Interface swaps in a nanobody against a DUF3489 domain-containing protein

Target, a Roseobacteraceae DUF3489 domain-containing protein (possibly just one domain of it): MTEQQSQPLKTDHAKPRPSKLAGRTKSGELCKLLSRRSGATVAQLQSKLDWQPHTIRAAISRLRKAGVTIDLDRSGRSPRYRIVSHGADQ

Starting nanobody: QVQLVESGGGLVQAGGSLRLSCAASGIAFLIYTFAWYRQDPGKQRALVARIAPNSRTTYDDSVKGRFTISRDNAKNTVHLQMNSLKPEDTAVYYCNATDVLTYAEYWGQGTQVTVSS

Structure prediction before any mutation:
Amino acid sequence: MTEQQSQPLKTDHAKPRPSKLAGRTKSGELCKLLSRRSGATVAQLQSKLDWQPHTIRAAISRLRKAGVTIDLDRSGRSPRYRIVSHGADQ
Amino acid sequence: QVQLVESGGGLVQAGGSLRLSCAASGIAFLIYTFAWYRQDPGKQRALVARIAPNSRTTYDDSVKGRFTISRDNAKNTVHLQMNSLKPEDTAVYYCNATDVLTYAEYWGQGTQVTVSS
């Protein structure tokens, strides 16, 4: 039996972080933060990932080289990076 | 936890078509390169097609013009459309995901494709 479906499987809020982890999830967390409608500033990325600014900028440069489109919006008080998707079918 | 689940394999006559799907979960799909590999018995897995986050593709020469890899970022799926199938395309096909920052790799369980003459 089992099979219970995952009900509200992906809860829409970020799940609480029980604390832990994890090197491999930092690239995913970077992607999640950059995918928000507002994107993220370097300070927000530094706080969430515990990375230095140069590490954050190097990671963003590597994502761009690998083909991830990331814009830098300078219209607000601090520049914000954001992953941009150009097609709905992607 | 990362999962890649392939589907769409089966038995088809030469000249026919199949569409493989790979459903990805537990990963940040947008920062992965995806690929299809295939493996004949007793051989190493060989690259068939690869697709980057910007949808740029590469193909093995033996499948160019017959196979098309694509990705749907909204549904977190990757597909391989296989047309004009030949008996030598018979193999187990595997979905592969590679994180472009860490190079961590994940593999699906494979789906069998059998092309009869």
């Amino acid at each position: 039996m089992t099979e219970q479906q995952s009900q509200p499987l992906k809860t829409d809020h970020a799940k609480p972080r029980p604390s832990k982890l994890a090197g491999r999830t930092k690239s995913g967390e970077l992607c999640k933060l950059l995918s928000r409608r507002s994107g993220a500033t370097v300070a927000q990325l530094q706080s969430k990932l515990d990375w230095q600014p140069h590490t954050i900028r190097a990671a963003i440069s590597r994502l761009r080289k690998a083909g991830v489109t990331i814009d830098l919006d300078r219209s607000g008080r601090s520049p914000r990076y954001r992953i941009v998707s150009h097609g709905a079918d992607q | 936890q990362v999962q890649l689940v392939e589907s769409g394999g089966g038995l088809v006559q030469a000249g026919g078509s199949l569409r493989l799907s790979c459903a990805a979960s537990g990963i940040a799909f947008l920062i992965y390169t995806f690929a299809w590999y295939r493996q004949d018995p007793g051989k190493q897995r060989a690259l068939v097609a690869r697709i980057a986050p910007n949808s740029r593709t590469t193909y093995d020469d033996s499948v160019k013009g017959r196979f098309t890899i694509s990705r749907d970022n909204a549904k977190n799926t990757v597909h391989l459309q296989m047309n004009s199938l030949k008996p030598e395309d018979t193999a187990v096909y595997y979905c592969n995901a590679t994180d472009v920052l860490t190079y961590a790799e994940y593999w699906g369980q494979g789906t069998q494709v059998t092309v009869s003459s």

The site spanned helical target residues around Ser27, Cys31 and Ala59 to Ala66, plus the loop at Gly67 and Val68. From the nanobody's CDR1, Ala28 touched target Cys31, and Ile31 lay against target Ser27, Cys31 and Leu63. Pro53 and Asn54 of CDR2 met the loop. In CDR3, Asp99 hydrogen-bonded to target Ser27, Val100 touched target Ala66, and Leu101 sat among target Ser27, Ala59, Arg62 and Leu63.

Numbering is sequential along each chain, not by an antibody scheme, and all swaps are in the nanobody. Every structure and outcome here is a computed prediction, untested by experiment.

1. Ala28Val, Tyr103Asp and Tyr106Trp together weakened the modelled interaction. Val28 added target Gly28 and Lys32, and Trp106 reached target Pro18, but the pose moved and binder Pro53 left target Val68. The new contacts may not have repaid that loss, and the start remained the working design.

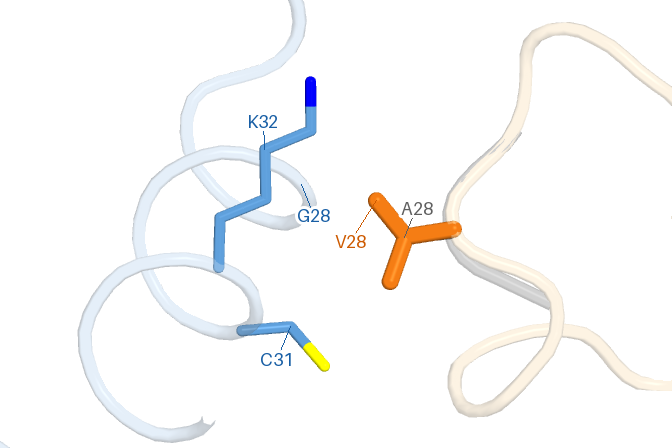
Ala28Val beside target Gly28, Cys31 and Lys32, with the old side chain gray, the new one orange and the target blue. Only one of the repeated predictions is pictured each time, with dashes for its possible hydrogen bonds; the text goes by what most predictions agree on, which may be fewer bonds.

2. With Pro53Arg, Asn54Leu and Leu101Gln, the design underperformed badly in silico and had no reliable pose. The original residues had held both the target loop and the patch around target Leu63. Polar glutamine may suit that patch poorly, though any of the swaps could have been responsible.

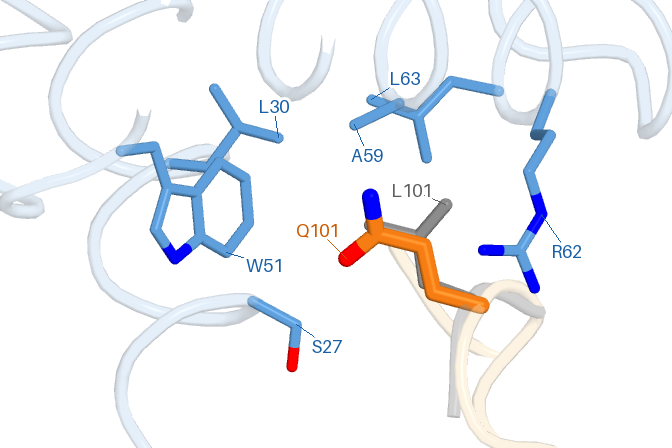
Leu101Gln overlaid on the earlier pose, near target Ser27, Ala59, Arg62 and Leu63.

3. Ala52Leu, Thr57Ala and Asp99Glu were predicted to improve binding, and all entered the working design. Leu52 only grazed target Ala66, as alanine had, and position 57 stayed off the interface. Glu99 kept the hydrogen bond to target Ser27, while binder Pro53 gained target Gly67. Glutamate's longer reach may have allowed better seating, but it was not tested alone.

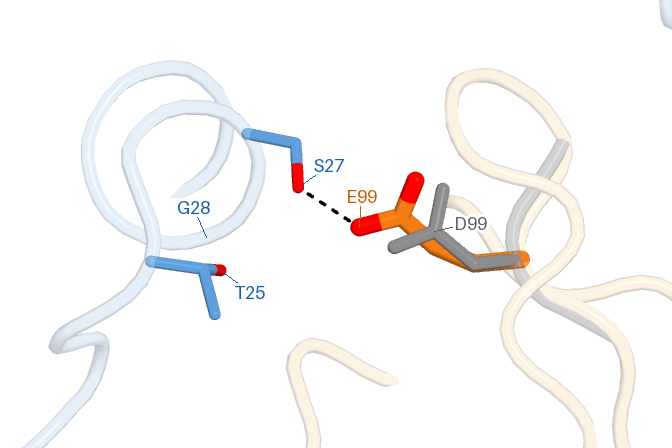
Asp99Glu beside target Thr25, Ser27 and Gly28.

4. Leu52Ile, Val100Tyr and Leu101Phe made the modelled interaction much weaker, leaving the pose uncertain. Val100 and Leu101 had fitted against the target helix carrying Arg62, Leu63 and Ala66, where adjacent aromatic rings were perhaps too bulky.

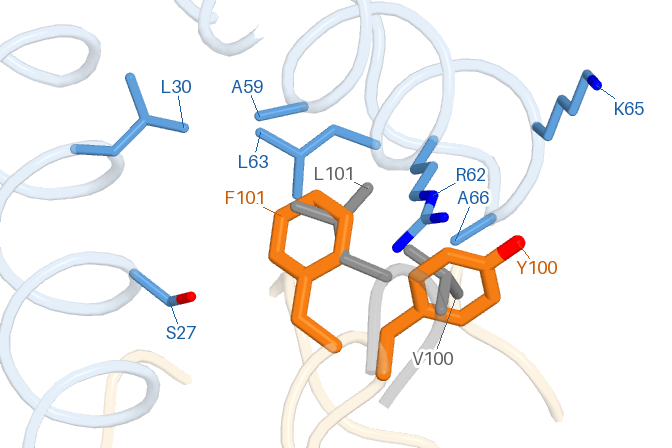
Val100Tyr and Leu101Phe with target Ser27, Arg62, Leu63 and Ala66.

5. Pairing Leu101Tyr with Thr102Tyr was predicted to impair binding severely. Tyr101 kept a backbone hydrogen bond to target Arg62 but traded target Leu63 for Ala59, while Tyr102 spread over target Gly23, Arg24 and Ser27. Broader coverage apparently could not replace the hydrophobic fit between two leucines.

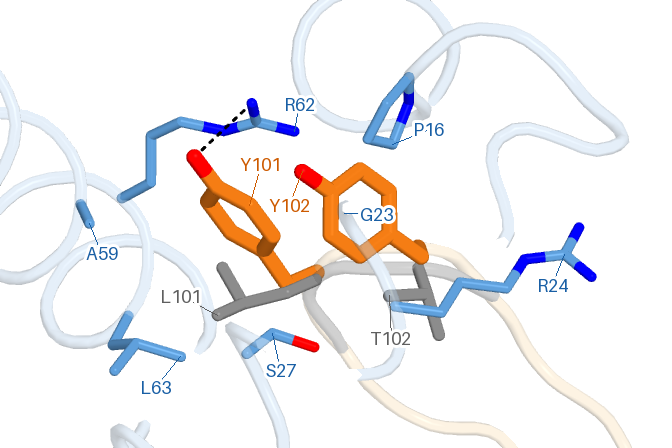
Leu101Tyr and Thr102Tyr with target Gly23, Arg24, Ser27, Arg62 and Leu63.

6. The design carrying Leu101Ile and Thr102Val underperformed in silico. Ile101 still touched target Leu63 but packed against target Ala59 instead of Arg62, and position 102 remained peripheral. Binder Asn54 also lost its backbone hydrogen bond to target Gly67, suggesting that altered branching in CDR3 can unsettle CDR2.

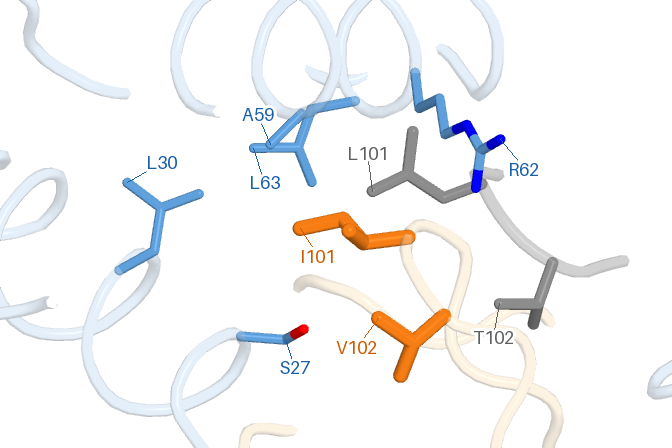
Leu101Ile and Thr102Val near target Ser27, Ala59, Arg62 and Leu63.

7. Leu30Val with Leu101Lys sharply weakened the modelled interaction, and no dependable pose emerged. Binder Leu30 had only skimmed the target, so the likelier cause was lysine bringing a positive charge into a largely nonpolar patch beside target Arg62.

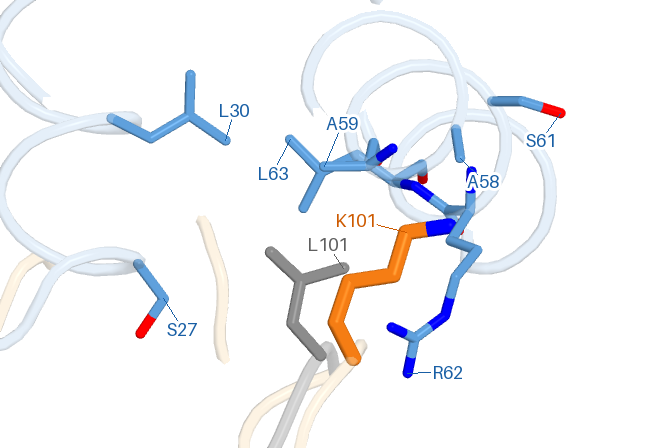
Leu101Lys overlaid on the earlier pose, near target Ala59, Arg62 and Leu63.

8. Ala57Thr, Glu99Asp and Glu105Gln were predicted to impair binding. Asp99 still hydrogen-bonded to target Ser27, and the other positions had no stable contact before or after, so the contacts offer no explanation. The result fits a benefit from Ala57 or Glu99 in design 3, although Glu105Gln clouds the comparison.

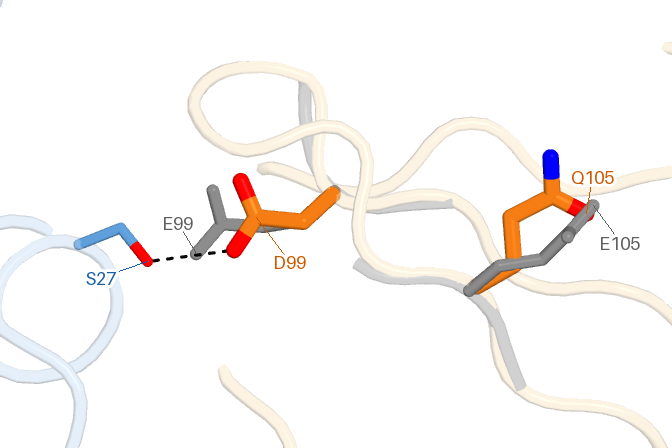
Glu99Asp and Glu105Gln, shown with target Ser27.

9. After Ile31His, Ser55Arg and Tyr103Phe, the modelled interaction was far weaker. His31 kept target Cys31 but lost target Ser27 and Leu63, and binder Glu99 lost its hydrogen bond. Arg55 bonded to the backbone of target His86 and Asp89, which probably could not offset poorer hydrophobic packing at the centre.

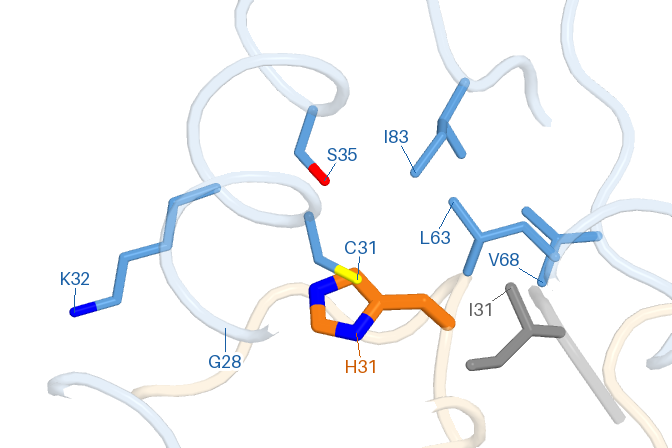
Ile31His among target Cys31, Leu63, Val68 and Ile83.

10. The combination of Ala28Arg, Pro53Gly and Glu99Gly underperformed in silico. Position 28 moved from target Cys31 to Lys32, Gly53 gave up proline's packing on the target loop, and Gly99 had no side chain to bond with target Ser27. The glycines may also have loosened their loops.

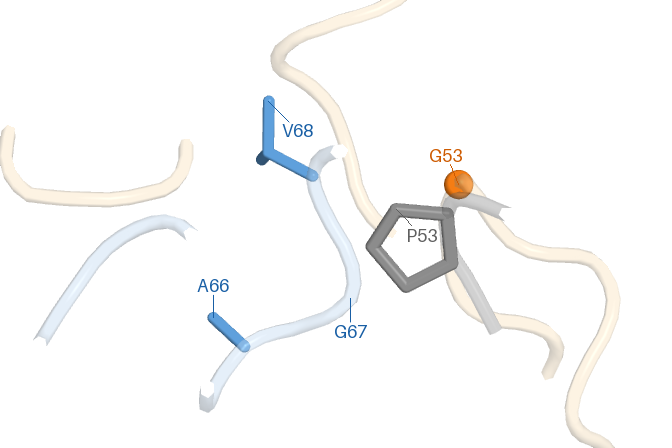
Pro53Gly beside target Ala66, Gly67 and Val68.

11. Ala28Pro, Tyr32Val and Thr98Ile strengthened the modelled interaction and were carried forward. Pro28 touched target Gly28 as well as Cys31. In the adjusted pose, binder Leu30 settled on target Ile83 and Ser85, and binder Ile31 reached target Val68. Val32 and Ile98 made no lasting contact, but they or the rigid proline may have shaped the loops favorably.

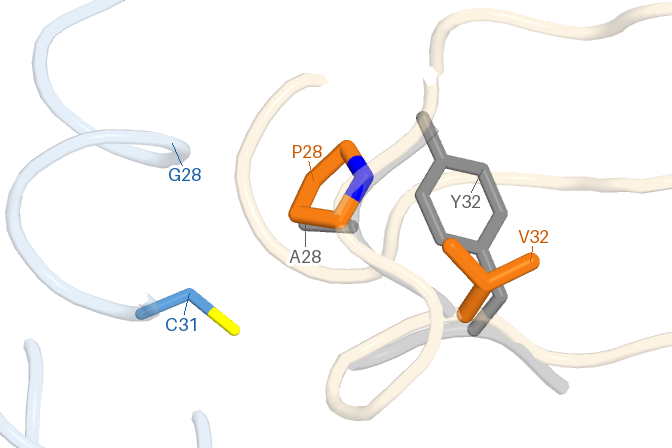
Ala28Pro and Tyr32Val, shown with target Gly28 and Cys31.

12. Asn54Ser, Ser55Lys and Leu101Ile were predicted to impair binding greatly. Ser54 lacked the backbone hydrogen bond to target Gly67, Lys55 found no partner, and Ile101 again stopped packing against target Arg62. CDR1 lost contacts too, suggesting that the whole nanobody sat less well.

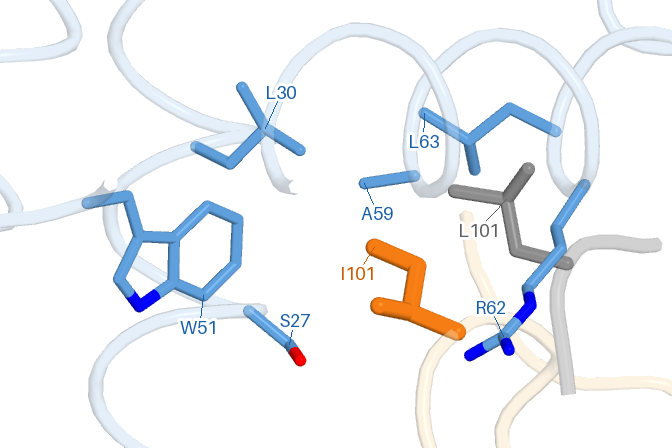
Leu101Ile among target Ser27, Ala59, Arg62 and Leu63.

13. Pro53Arg plus Asn54His underperformed heavily in silico, with no trustworthy pose. Unlike design 2, this left binder Leu101 intact, so the CDR2 pair appears important in itself. Larger side chains may obstruct the close backbone approach to target Gly67.

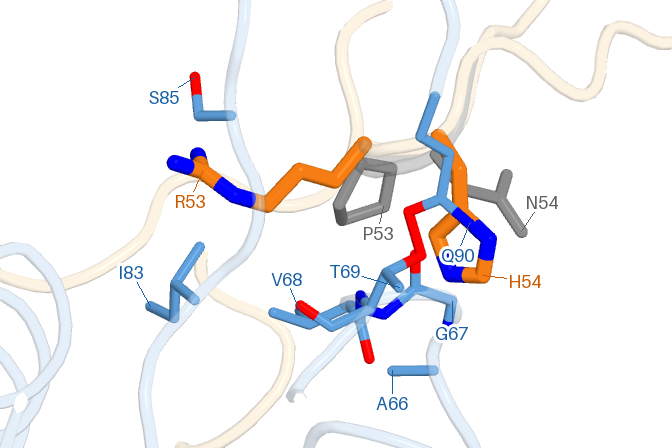
Pro53Arg and Asn54His overlaid on the earlier pose, near target Gly67, Val68 and Thr69.

14. Leu30Ile and Glu105Trp left the modelled interaction much weaker. Ile30 kept target Ile83 and exchanged target Ser85 for Cys31, while position 105 stayed out of contact. These modest changes do not account for so large a drop.

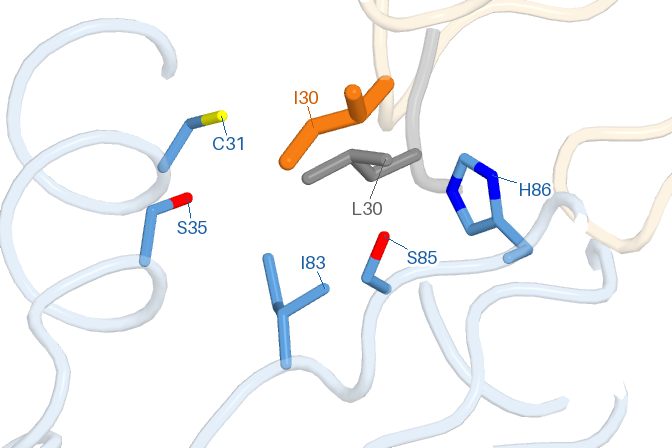
Leu30Ile near target Cys31, Ile83 and Ser85.

15. Pro53Gln, Glu99His and Leu101Ile were predicted to impair binding severely, and the nanobody could not be placed with confidence. Glu99 had only brushed target Ser27 in the working design, so disturbing the well-packed Pro53 and Leu101 together seems the more plausible cause.

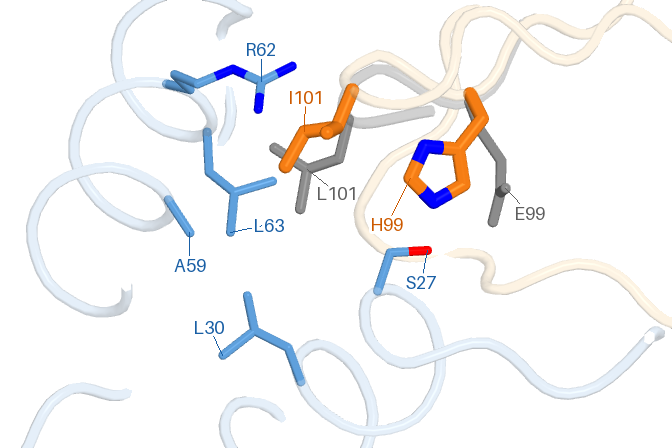
Glu99His and Leu101Ile overlaid on the earlier pose, near target Ser27, Arg62 and Leu63.

16. With Leu52Ala and Tyr103Arg, the variant outperformed the working design in silico and replaced it. Ala52 still grazed target Ala66, and Arg103 dropped tyrosine's faint contact with target Arg62. As the pose shifted, binder Val100 gained target Leu63 and binder Leu30 eased off target Ser85, so the benefit was probably indirect.

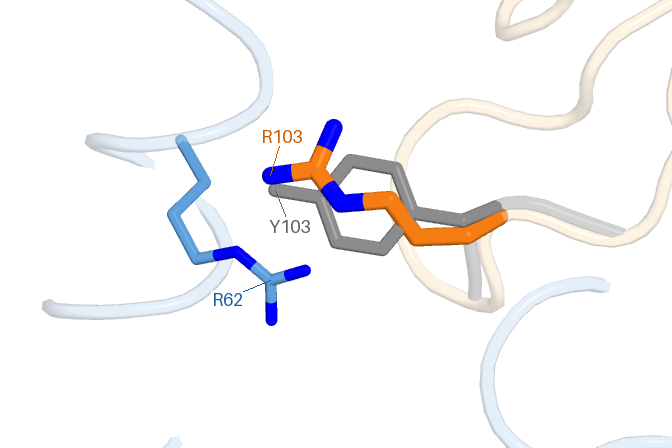
Tyr103Arg, shown with target Arg62.

17. Ile31Met and Leu101Tyr greatly weakened the modelled interaction. Met31 lost target Val68, and Tyr101 reached target Trp51 while leaving target Ser27 and Leu63. Binder Val100 also came off Leu63. As in design 5, the ring seemed to displace CDR3 from this hydrophobic spot.

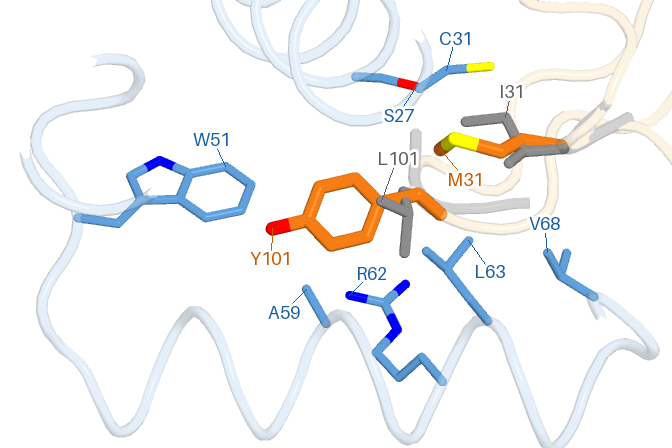
Ile31Met and Leu101Tyr with target Cys31, Trp51, Leu63 and Val68.

Design 16 was the best overall, with a confidently modelled interface and far better predicted binding than the start. It carried Ala28Pro, Tyr32Val, Thr57Ala, Thr98Ile, Asp99Glu and Tyr103Arg.

Final sequence: QVQLVESGGGLVQAGGSLRLSCAASGIPFLIVTFAWYRQDPGKQRALVARIAPNSRATYDDSVKGRFTISRDNAKNTVHLQMNSLKPEDTAVYYCNAIEVLTRAEYWGQGTQVTVSS

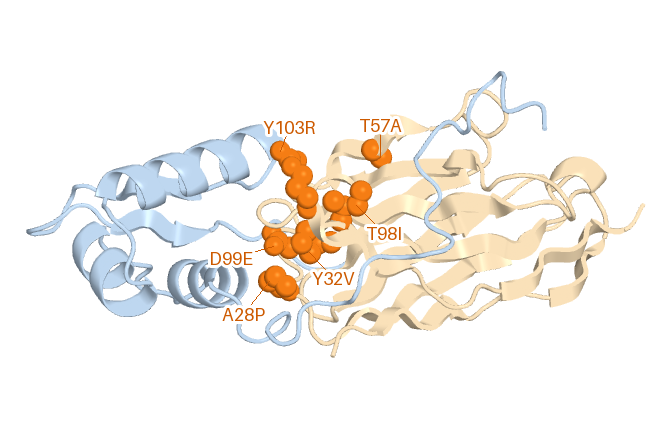
The final complex, with the target pale blue, the nanobody pale orange and side chains that differ from the start as orange spheres.

For this target, the predictions favor an aliphatic core of binder Ile31, Val100 and Leu101 around target Leu63. Every design that replaced Leu101 fared worse, even with isoleucine, although each included other swaps. Around that core, they favor compact Pro28 against target Gly28 and Cys31, Pro53 and Asn54 holding the target loop through packing and a backbone hydrogen bond to Gly67, and Glu99 as a hydrogen-bond partner for target Ser27. They argue against aromatic, polar or charged residues in the core, bulky replacements at binder positions 53 and 54, and extra contacts at the rim that come at the expense of central packing.